Q: The target is an exonuclease domain-containing protein from Sphingomonadaceae.

Target sequence: MSCPALIDFEASCLPEYGQSYPIEVAVARIDGSNRAWLIRPAEAWRYWDWSDEAEKLHGITQQMLDDEGLPPEQVLAEMAEFVAGCPVYADADLDQYWLEVLCQATGTRLPFPVHYLGEYLKEGGYTRPQVVAALEEAKRRLPKEHLAREDAKRLAMVVRLLVDGEVG

Starting minibinder sequence: MPFTDDDADWALIFAGAYPPDVADVFEELDESGRLADLSFDGKTLSFLDEDGEELASVEVEPHSSRVQSFIRRFRRRR

Predicted structure:
């Protein structure tokens, strides 16, 4: 049975500040299942930009990516299998951009679209107070920022709380 | 004119939920008619008038893609 999936990327920098590439991606479904992948940088990104300030926040070093990262094509294949046809949402437009960067590096087609979470919430008829309350509760339960797995899990928790009506 | 219930409204919520004062500042300035643009230096979200002068600023989650998405959506609506 498909259920909404939430995706979050960490990247070398924000695209507004330079040539940005994905370094970590995570997917969490609202049923609690989740996966995360470190991404070995593609050769095409060799001279793209790296933000030291962003690194201080997420804690991922270029050495970690070289040592522990999986090849981009393996990440895409495993992520597509994990998503398994579930609709995929993100809380920022940039996650679709980073998925596209990953696909361009591997010469593959987009395995799924990334929809904006706001579209889901709008269609669900949730009010601003409901969504704010769910965000606050999810942050209380999972407070650690800038880790893709935790960020994706937090978003999945927000959707779960709203669907179940547990914050109202 | 008041902020509407569309995708930009949710982008504001995502950007402002931690902390909520982003939403309050935005709504006040937007309602005043003075707000012309936003800028983000990776830590501080600045609210700018038509001359590019700062009306207000708030500290936000550093390097937030949510804040950057809000700025992009604000600009598309204006």
């Amino acid at each position: 049975m498909s259920c909404p999936a939430l995706i979050d990327f960490e990247a070398s920098c924000l695209p507004e500040y330079g040539q940005s590439y994905p370094i970590e991606v995570a997917v969490a479904r609202i049923d609690g299942s989740n996966r995360a992948w470190l991404i070995r940088p593609a050769e095409a990104w060799r001279y793209w930009d790296w933000s030291d300030e962003a690194e201080k926040l997420h804690g991922i070093t270029q050495q970690m990516l070289d040592d522990e990262g999986l090849p981009p094509e393996q990440v895409l294949a495993e992520m597509a299998e994990f998503v398994a046809g579930c609709p995929v949402y993100a809380d920022a437009d940039l996650d679709q951009y980073w998925l596209e960067v990953l696909c361009q590096a591997t010469g593959t087609r987009l395995p799924f679209p990334v929809h904006y979470l706001g579209e889901y919430l709008k269609e669900g008829g949730y009010t601003r107070p409901q969504v704010v309350a769910a965000l606050e509760e999810a942050k209380r339960r999972l407070p650690k920022e800038h880790l893709a797995r935790e960020d994706a899990k937090r978003l999945a928790m927000v959707v779960r709380l709203l669907v179940d009506g547990e914050v109202g | 004119m008041p902020f509407t219930d569309d995708d930009a409204d949710w982008a504001l919520i995502f950007a402002g939920a931690y902390p909520p004062d982003v939403a309050d500042v935005f709504e006040e300035l937007d309602e005043s008619g003075r707000l012309a643009d936003l800028s983000f230096d990776g830590k501080t979200l600045s609210f700018l008038d038509e001359d590019g002068e700062e009306l207000a600023s708030v500290e936000v989650e550093p390097h937030s893609s949510r804040v950057q998405s809000f700025i992009r959506r604000f600009r598309r609506r204006r």

A: All structures and binding outcomes discussed here are computed, not measured.

Q: Binder S64 sits in a loop and just grazes target L14. Suppose S64E is introduced. What happens to binding?

A: It is predicted to weaken greatly. The variant has no reliably modelled position on the target, so there are no contacts to explain the loss.

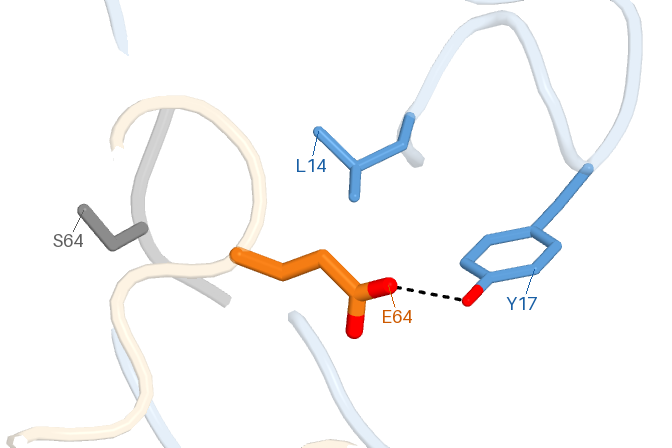
S64E beside target L14 and Y17, with the old side chain in gray, the new one in orange and target residues in blue. Each close-up shows one of several predicted models, with close polar atoms joined by dashes; the text counts only contacts that most of the models share.

Q: Would S64W, at the same position, bind less well than the starting design?

A: Yes, it is predicted to bind less well. W64 rests against target L14 and A54, but binder F14 loses contact with target Y116 and G118, and binder F40 loses its backbone hydrogen bond to target Y17. Both replacements are larger than serine, so space here may be limited.

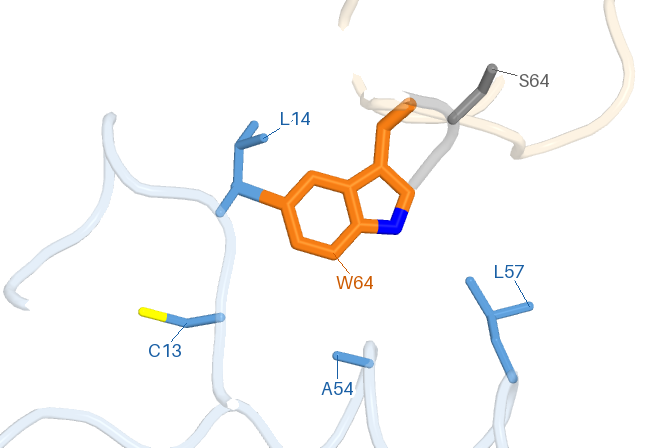
S64W with target C13, L14, A54 and L57.

Q: Binder E27, in helix 2, forms a salt bridge with target R128. Is E27S harmful or helpful to the complex?

A: Harmful, by prediction. S27 makes no lasting target contact, and the backbone bond from binder F40 to target Y17 also goes. Serine is short and uncharged, so the missing charge pair is the likely cost.

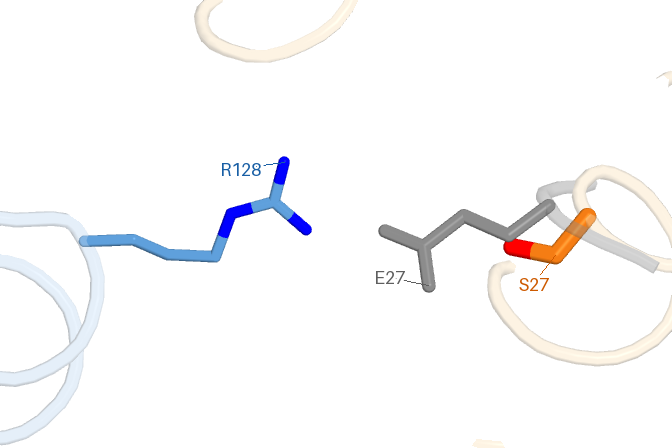
E27S with target R128.

Q: In binder helix 1, A11 has a backbone hydrogen bond to target Y116, and Y18 lightly brushes target E136 and K139. Give me a call on A11L with Y18I: keep, cut, or indifferent?

A: Cut; predicted binding worsens. L11 meets target L121, while I18 has no stable partner. The binder shifts, and its W10 loses contact with target G118, L121 and V131. The larger leucine may displace the helix, but the effects of the two replacements cannot be separated.

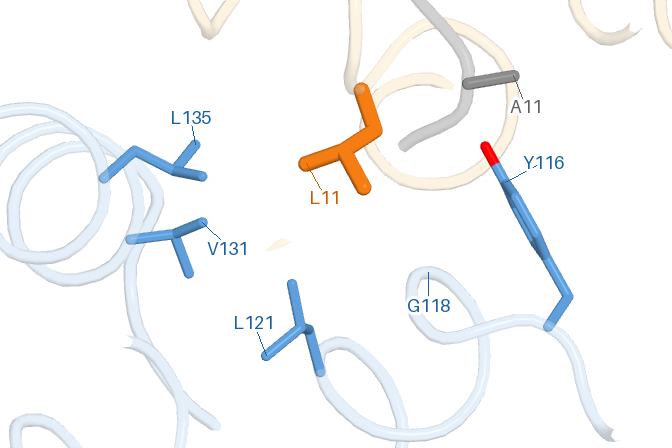
A11L with target Y116, G118, L121, V131 and L135.

Q: Binder F14, in helix 1, lies against target D91, Y116, L117, G118 and L121, and binder loop residue P62 against target L57. Would you classify F14M with P62N as affinity-enhancing, affinity-reducing, or neutral?

A: Affinity-reducing, as computed. No dependable arrangement of the complex emerges. Losing either the aromatic ring's broad surface or the proline's rigidity could matter, but neither is tested alone.

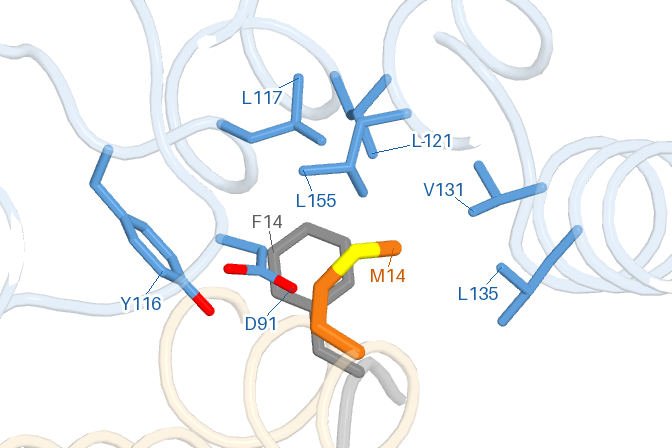
F14M with target D91, Y116, L117 and L121 among its surroundings.

Q: In binder helix 3, S65 touches target L94 and W98, while S69 touches target A92 and D93 and hydrogen-bonds to the D93 backbone. Is S65K with S69D harmful or helpful?

A: Helpful, the predictions suggest, and this variant becomes the best design so far. K65 forms salt bridges with target D8 and D95, bonds to the backbone of target F9, and lies against A92 and W98. D69 keeps the backbone bond, despite sitting near the like charge of target D93. Binder R66 also gains a salt bridge to target D8. Lysine reaching into an acidic cluster plausibly helps, though the gain belongs to the pair.

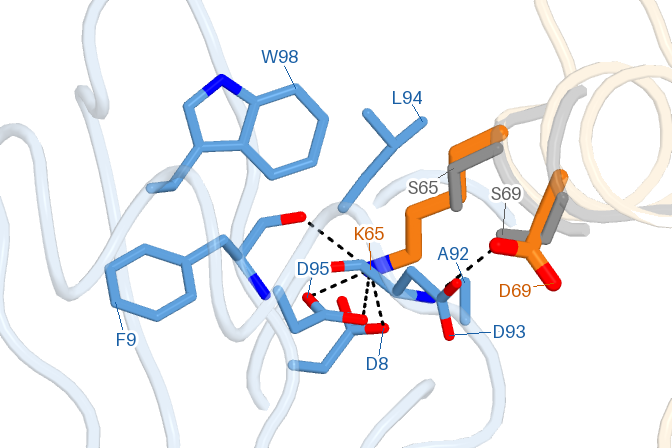
S65K and S69D with target D8, F9, A92, D93, L94, D95 and W98.

Q: Suppose K65Y replaces that new lysine, which pairs with target D8 and D95. What happens to binding?

A: It is predicted to weaken sharply. Y65 hydrogen-bonds to both aspartates and contacts target A92, L94 and W98, but the salt bridges are gone, and binder P62 loses its hold on target L57 and H146. This acidic site seems to need a positive charge, which a hydroxyl cannot supply.

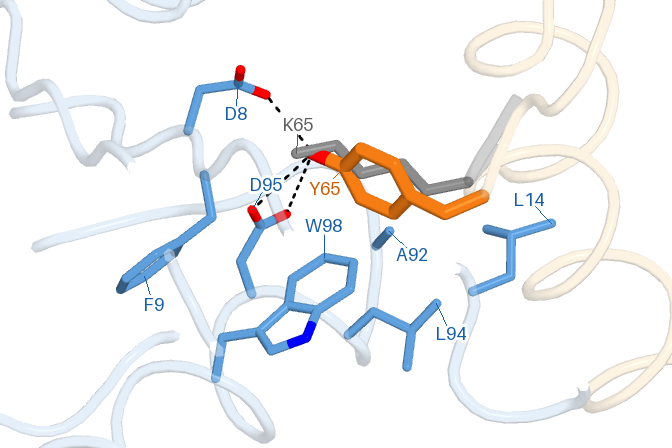
K65Y with target D8, A92, L94, D95 and W98.

Q: Binder R73, in helix 3, makes a salt bridge with target D93 and leans on target Y116. Would R73K bind less well than the best design so far?

A: No, it is expected to bind better, and R73K is carried forward with S65K and S69D. Lysine makes the same contacts as arginine, so they do not explain the gain.

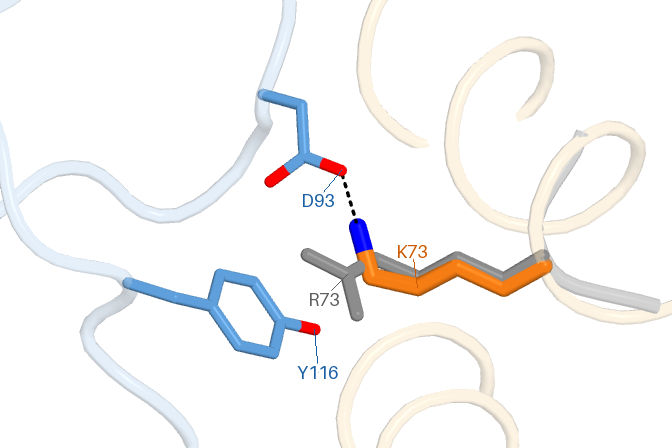
R73K with target D93 and Y116.

Q: Binder loop residue G42 has a backbone hydrogen bond to target Y17. Is G42Y harmful or helpful to the complex?

A: Neither; it is predicted to be roughly neutral, and glycine stays. Y42 only skims target E53 and L57, and the backbone bond is lost, while binder E61 gains contact with target E145. These changes may offset each other.

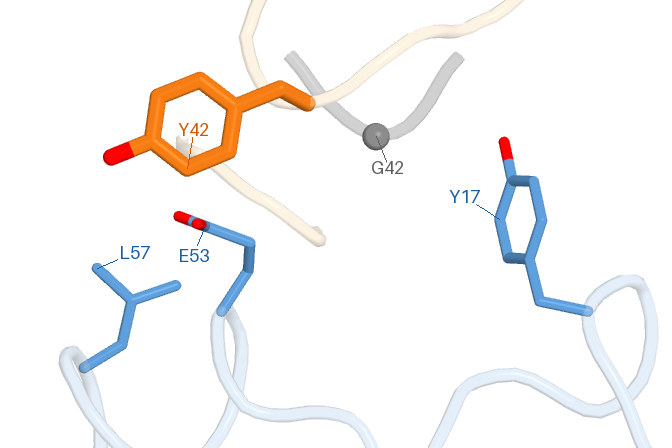
G42Y with target Y17, E53 and L57.

Q: Binder loop residue H63 rests on target E53 and L57, and R66, in binder helix 3, forms salt bridges with target D8 and D91. What is your call on H63D with R66F: keep, cut, or indifferent?

A: Cut; computed binding is far worse. D63 makes only glancing contacts, and F66 touches target D91 without either salt bridge. Binder D7 and W10 also lose hydrogen bonds. Both replacements make the binder more negative beside acidic target residues, a likely problem, although their shares are unknown.

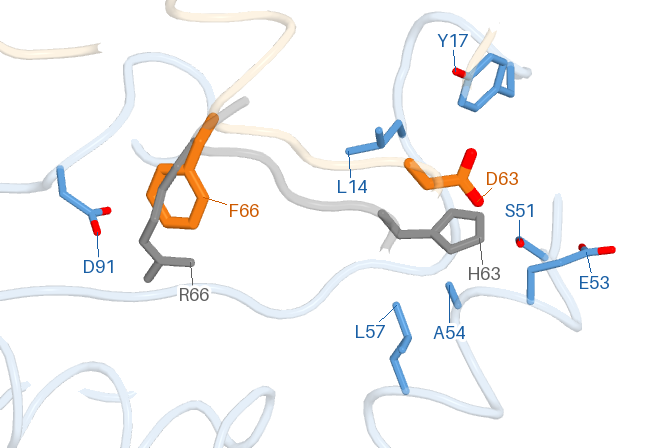
H63D and R66F with target L14, Y17, S51, E53, L57 and D91.

Q: Binder D69 touches target A92 and bonds to the backbone of target D93, close to that residue's negative charge. Is D69E affinity-enhancing, affinity-reducing, or neutral?

A: Strongly affinity-reducing, by prediction. E69 keeps those interactions and now presses against target D93, while binder Q68 loses a hydrogen bond to target E16. The extra methylene may crowd like charges together, though the contacts change little for so large a loss.

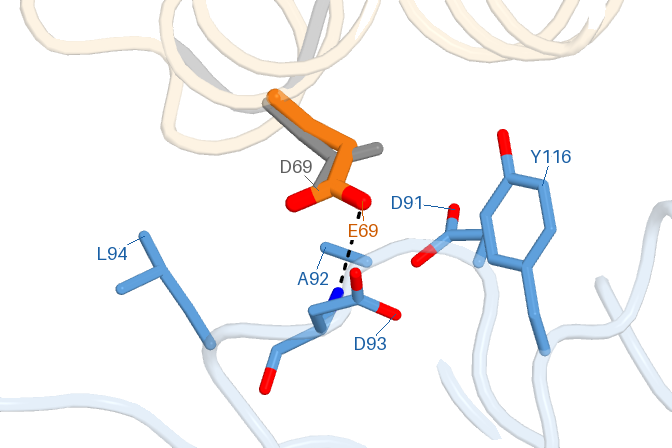
D69E with target D91, A92, D93, L94 and Y116.

Q: Binder P19 lies in a loop and has no consistent target contact. Is P19Y harmful or helpful?

A: Helpful, as modelled, so it joins the best design so far. Y19 itself only brushes target H146, but neighbouring binder Y18 gains hydrogen bonds to target D151 and R154. Binder E61 picks up target L57, while binder H63 leaves target E53 and L57. The benefit may be indirect, with the removal of proline freeing the backbone to position Y18.

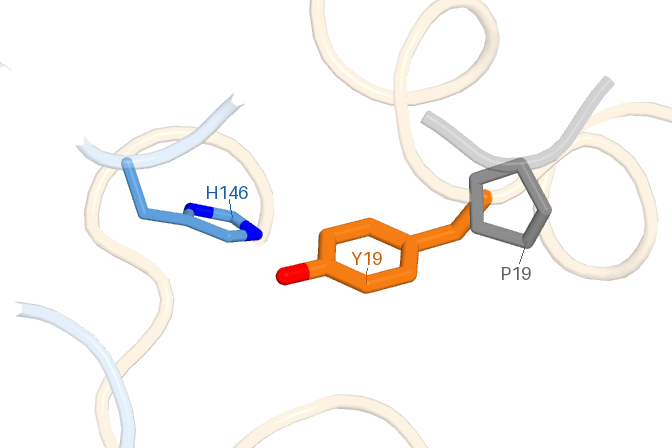
P19Y with target H146.

Q: Binder D9, in helix 1, has no regular partner on the target. Suppose D9E is introduced. What happens to binding?

A: Little change is predicted, and D9 stays. The longer glutamate just reaches target R128, probably too loosely to matter.

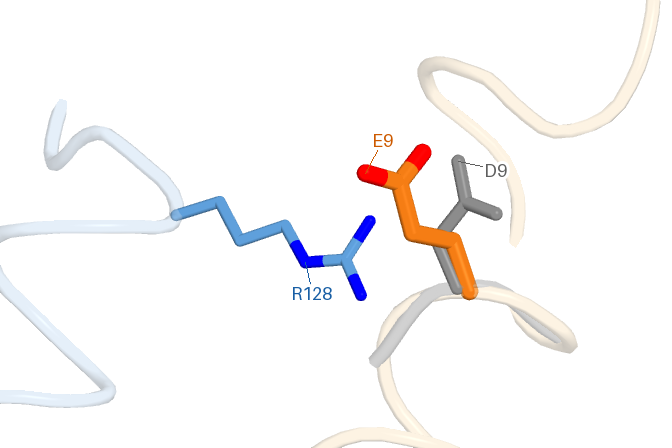
D9E with target R128.

Q: Binder I13, also in helix 1, sits against target R128 and V132. Would I13V bind less well than the best design so far?

A: No, about as well, by prediction, so I13 remains. Valine keeps target R128 but loses V132, while binder W10 gains contact with R128, perhaps making up for the smaller side chain.

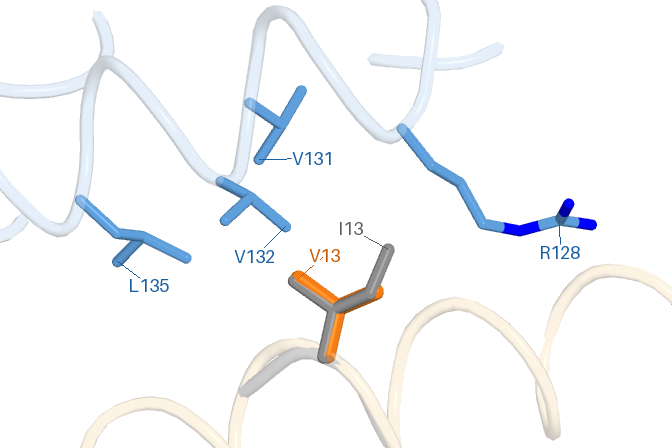
I13V with target R128, V131, V132 and L135.

Q: Neither binder D9 nor binder E59, in strand 3, steadily touches the target. Is D9E with E59K harmful or helpful to the complex?

A: Neither; the computed effect is roughly neutral, and the pair is not kept. E9 again grazes target R128, and K59 finds no partner. Added positive charge seems to offer little away from the interface.

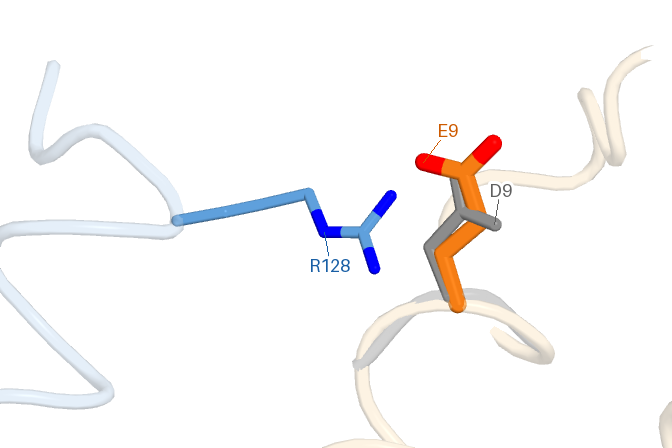
D9E, from the paired variant, with target R128.

Q: Binder W10, in helix 1, nestles against target Y116, G118, L121 and V131 and hydrogen-bonds to the G118 backbone. Give me a call on W10N: keep, cut, or indifferent?

A: Cut; predicted binding worsens. N10 retains only target Y116. Binder D7 loses its contacts with that tyrosine, and binder Y18 its bond to target D151. Asparagine is probably too small and polar to cover this largely hydrophobic patch.

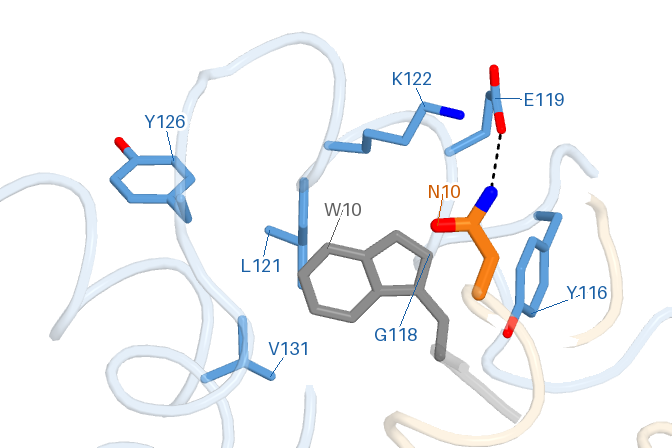
W10N with target Y116, G118, L121 and V131 among its surroundings.

Q: Binder loop residue E61 touches target L57 and H146, hydrogen-bonds to H146, and lies near the like charge of target E145. How would you classify E61A: affinity-enhancing, affinity-reducing, or neutral?

A: Neutral, as predicted, and E61 stays. Alanine keeps only the contact with target L57. Relief from repulsion by target E145 may balance the lost interactions with H146.

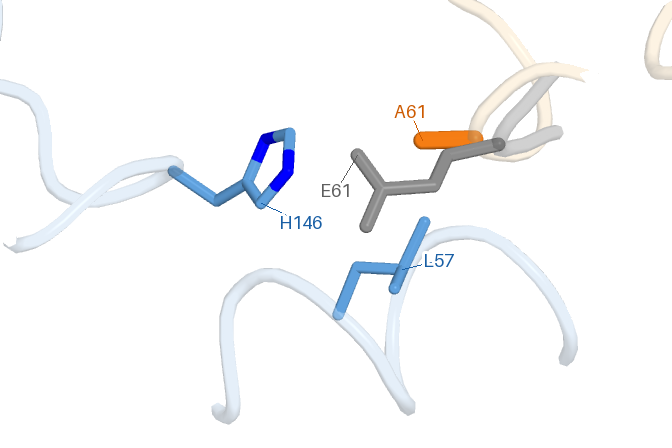
E61A with target L57 and H146.

Q: Which design is best overall?

A: The one carrying P19Y, S65K, S69D and R73K. It is predicted to bind far better than the starting design, and its interface is modelled with confidence.

Final sequence: MPFTDDDADWALIFAGAYYPDVADVFEELDESGRLADLSFDGKTLSFLDEDGEELASVEVEPHSKRVQDFIRKFRRRR

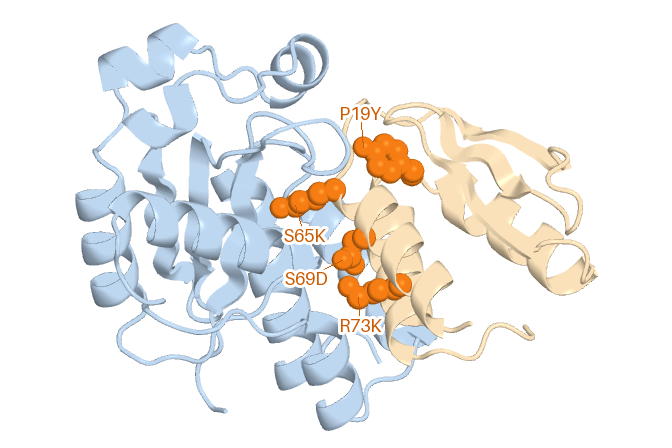
The whole final complex, with the target in pale blue, the binder in pale orange and side chains that differ from the start as orange spheres.

Q: What does this target want from a binder?

A: The predictions favor positive side chains along binder helix 3, facing the target's acidic residues. Binder K65 pairs with target D8 and D95, R66 with target D8 and D91, R72 with target E16, and K73 and R76 with target D93. Lysine does much better than tyrosine at 65 and better than arginine at 73. Between them, position 69 bonds to the target backbone and strongly prefers aspartate to the longer glutamate.

On binder helix 1, the favored design lays the large aromatic rings of W10 and F14 over the patch around target Y116, G118 and L121, although only W10 is tested alone. The predictions also favor an acidic residue at binder position 27 for target R128, and tyrosine over proline at 19, where neighbouring Y18 can then reach target D151 and R154.

They argue against enlarging binder S64, putting a small polar residue at 10, or removing positive charge opposite the target's aspartates. The replacements tried at binder positions 9, 13, 42, 59 and 61 make little difference to predicted binding.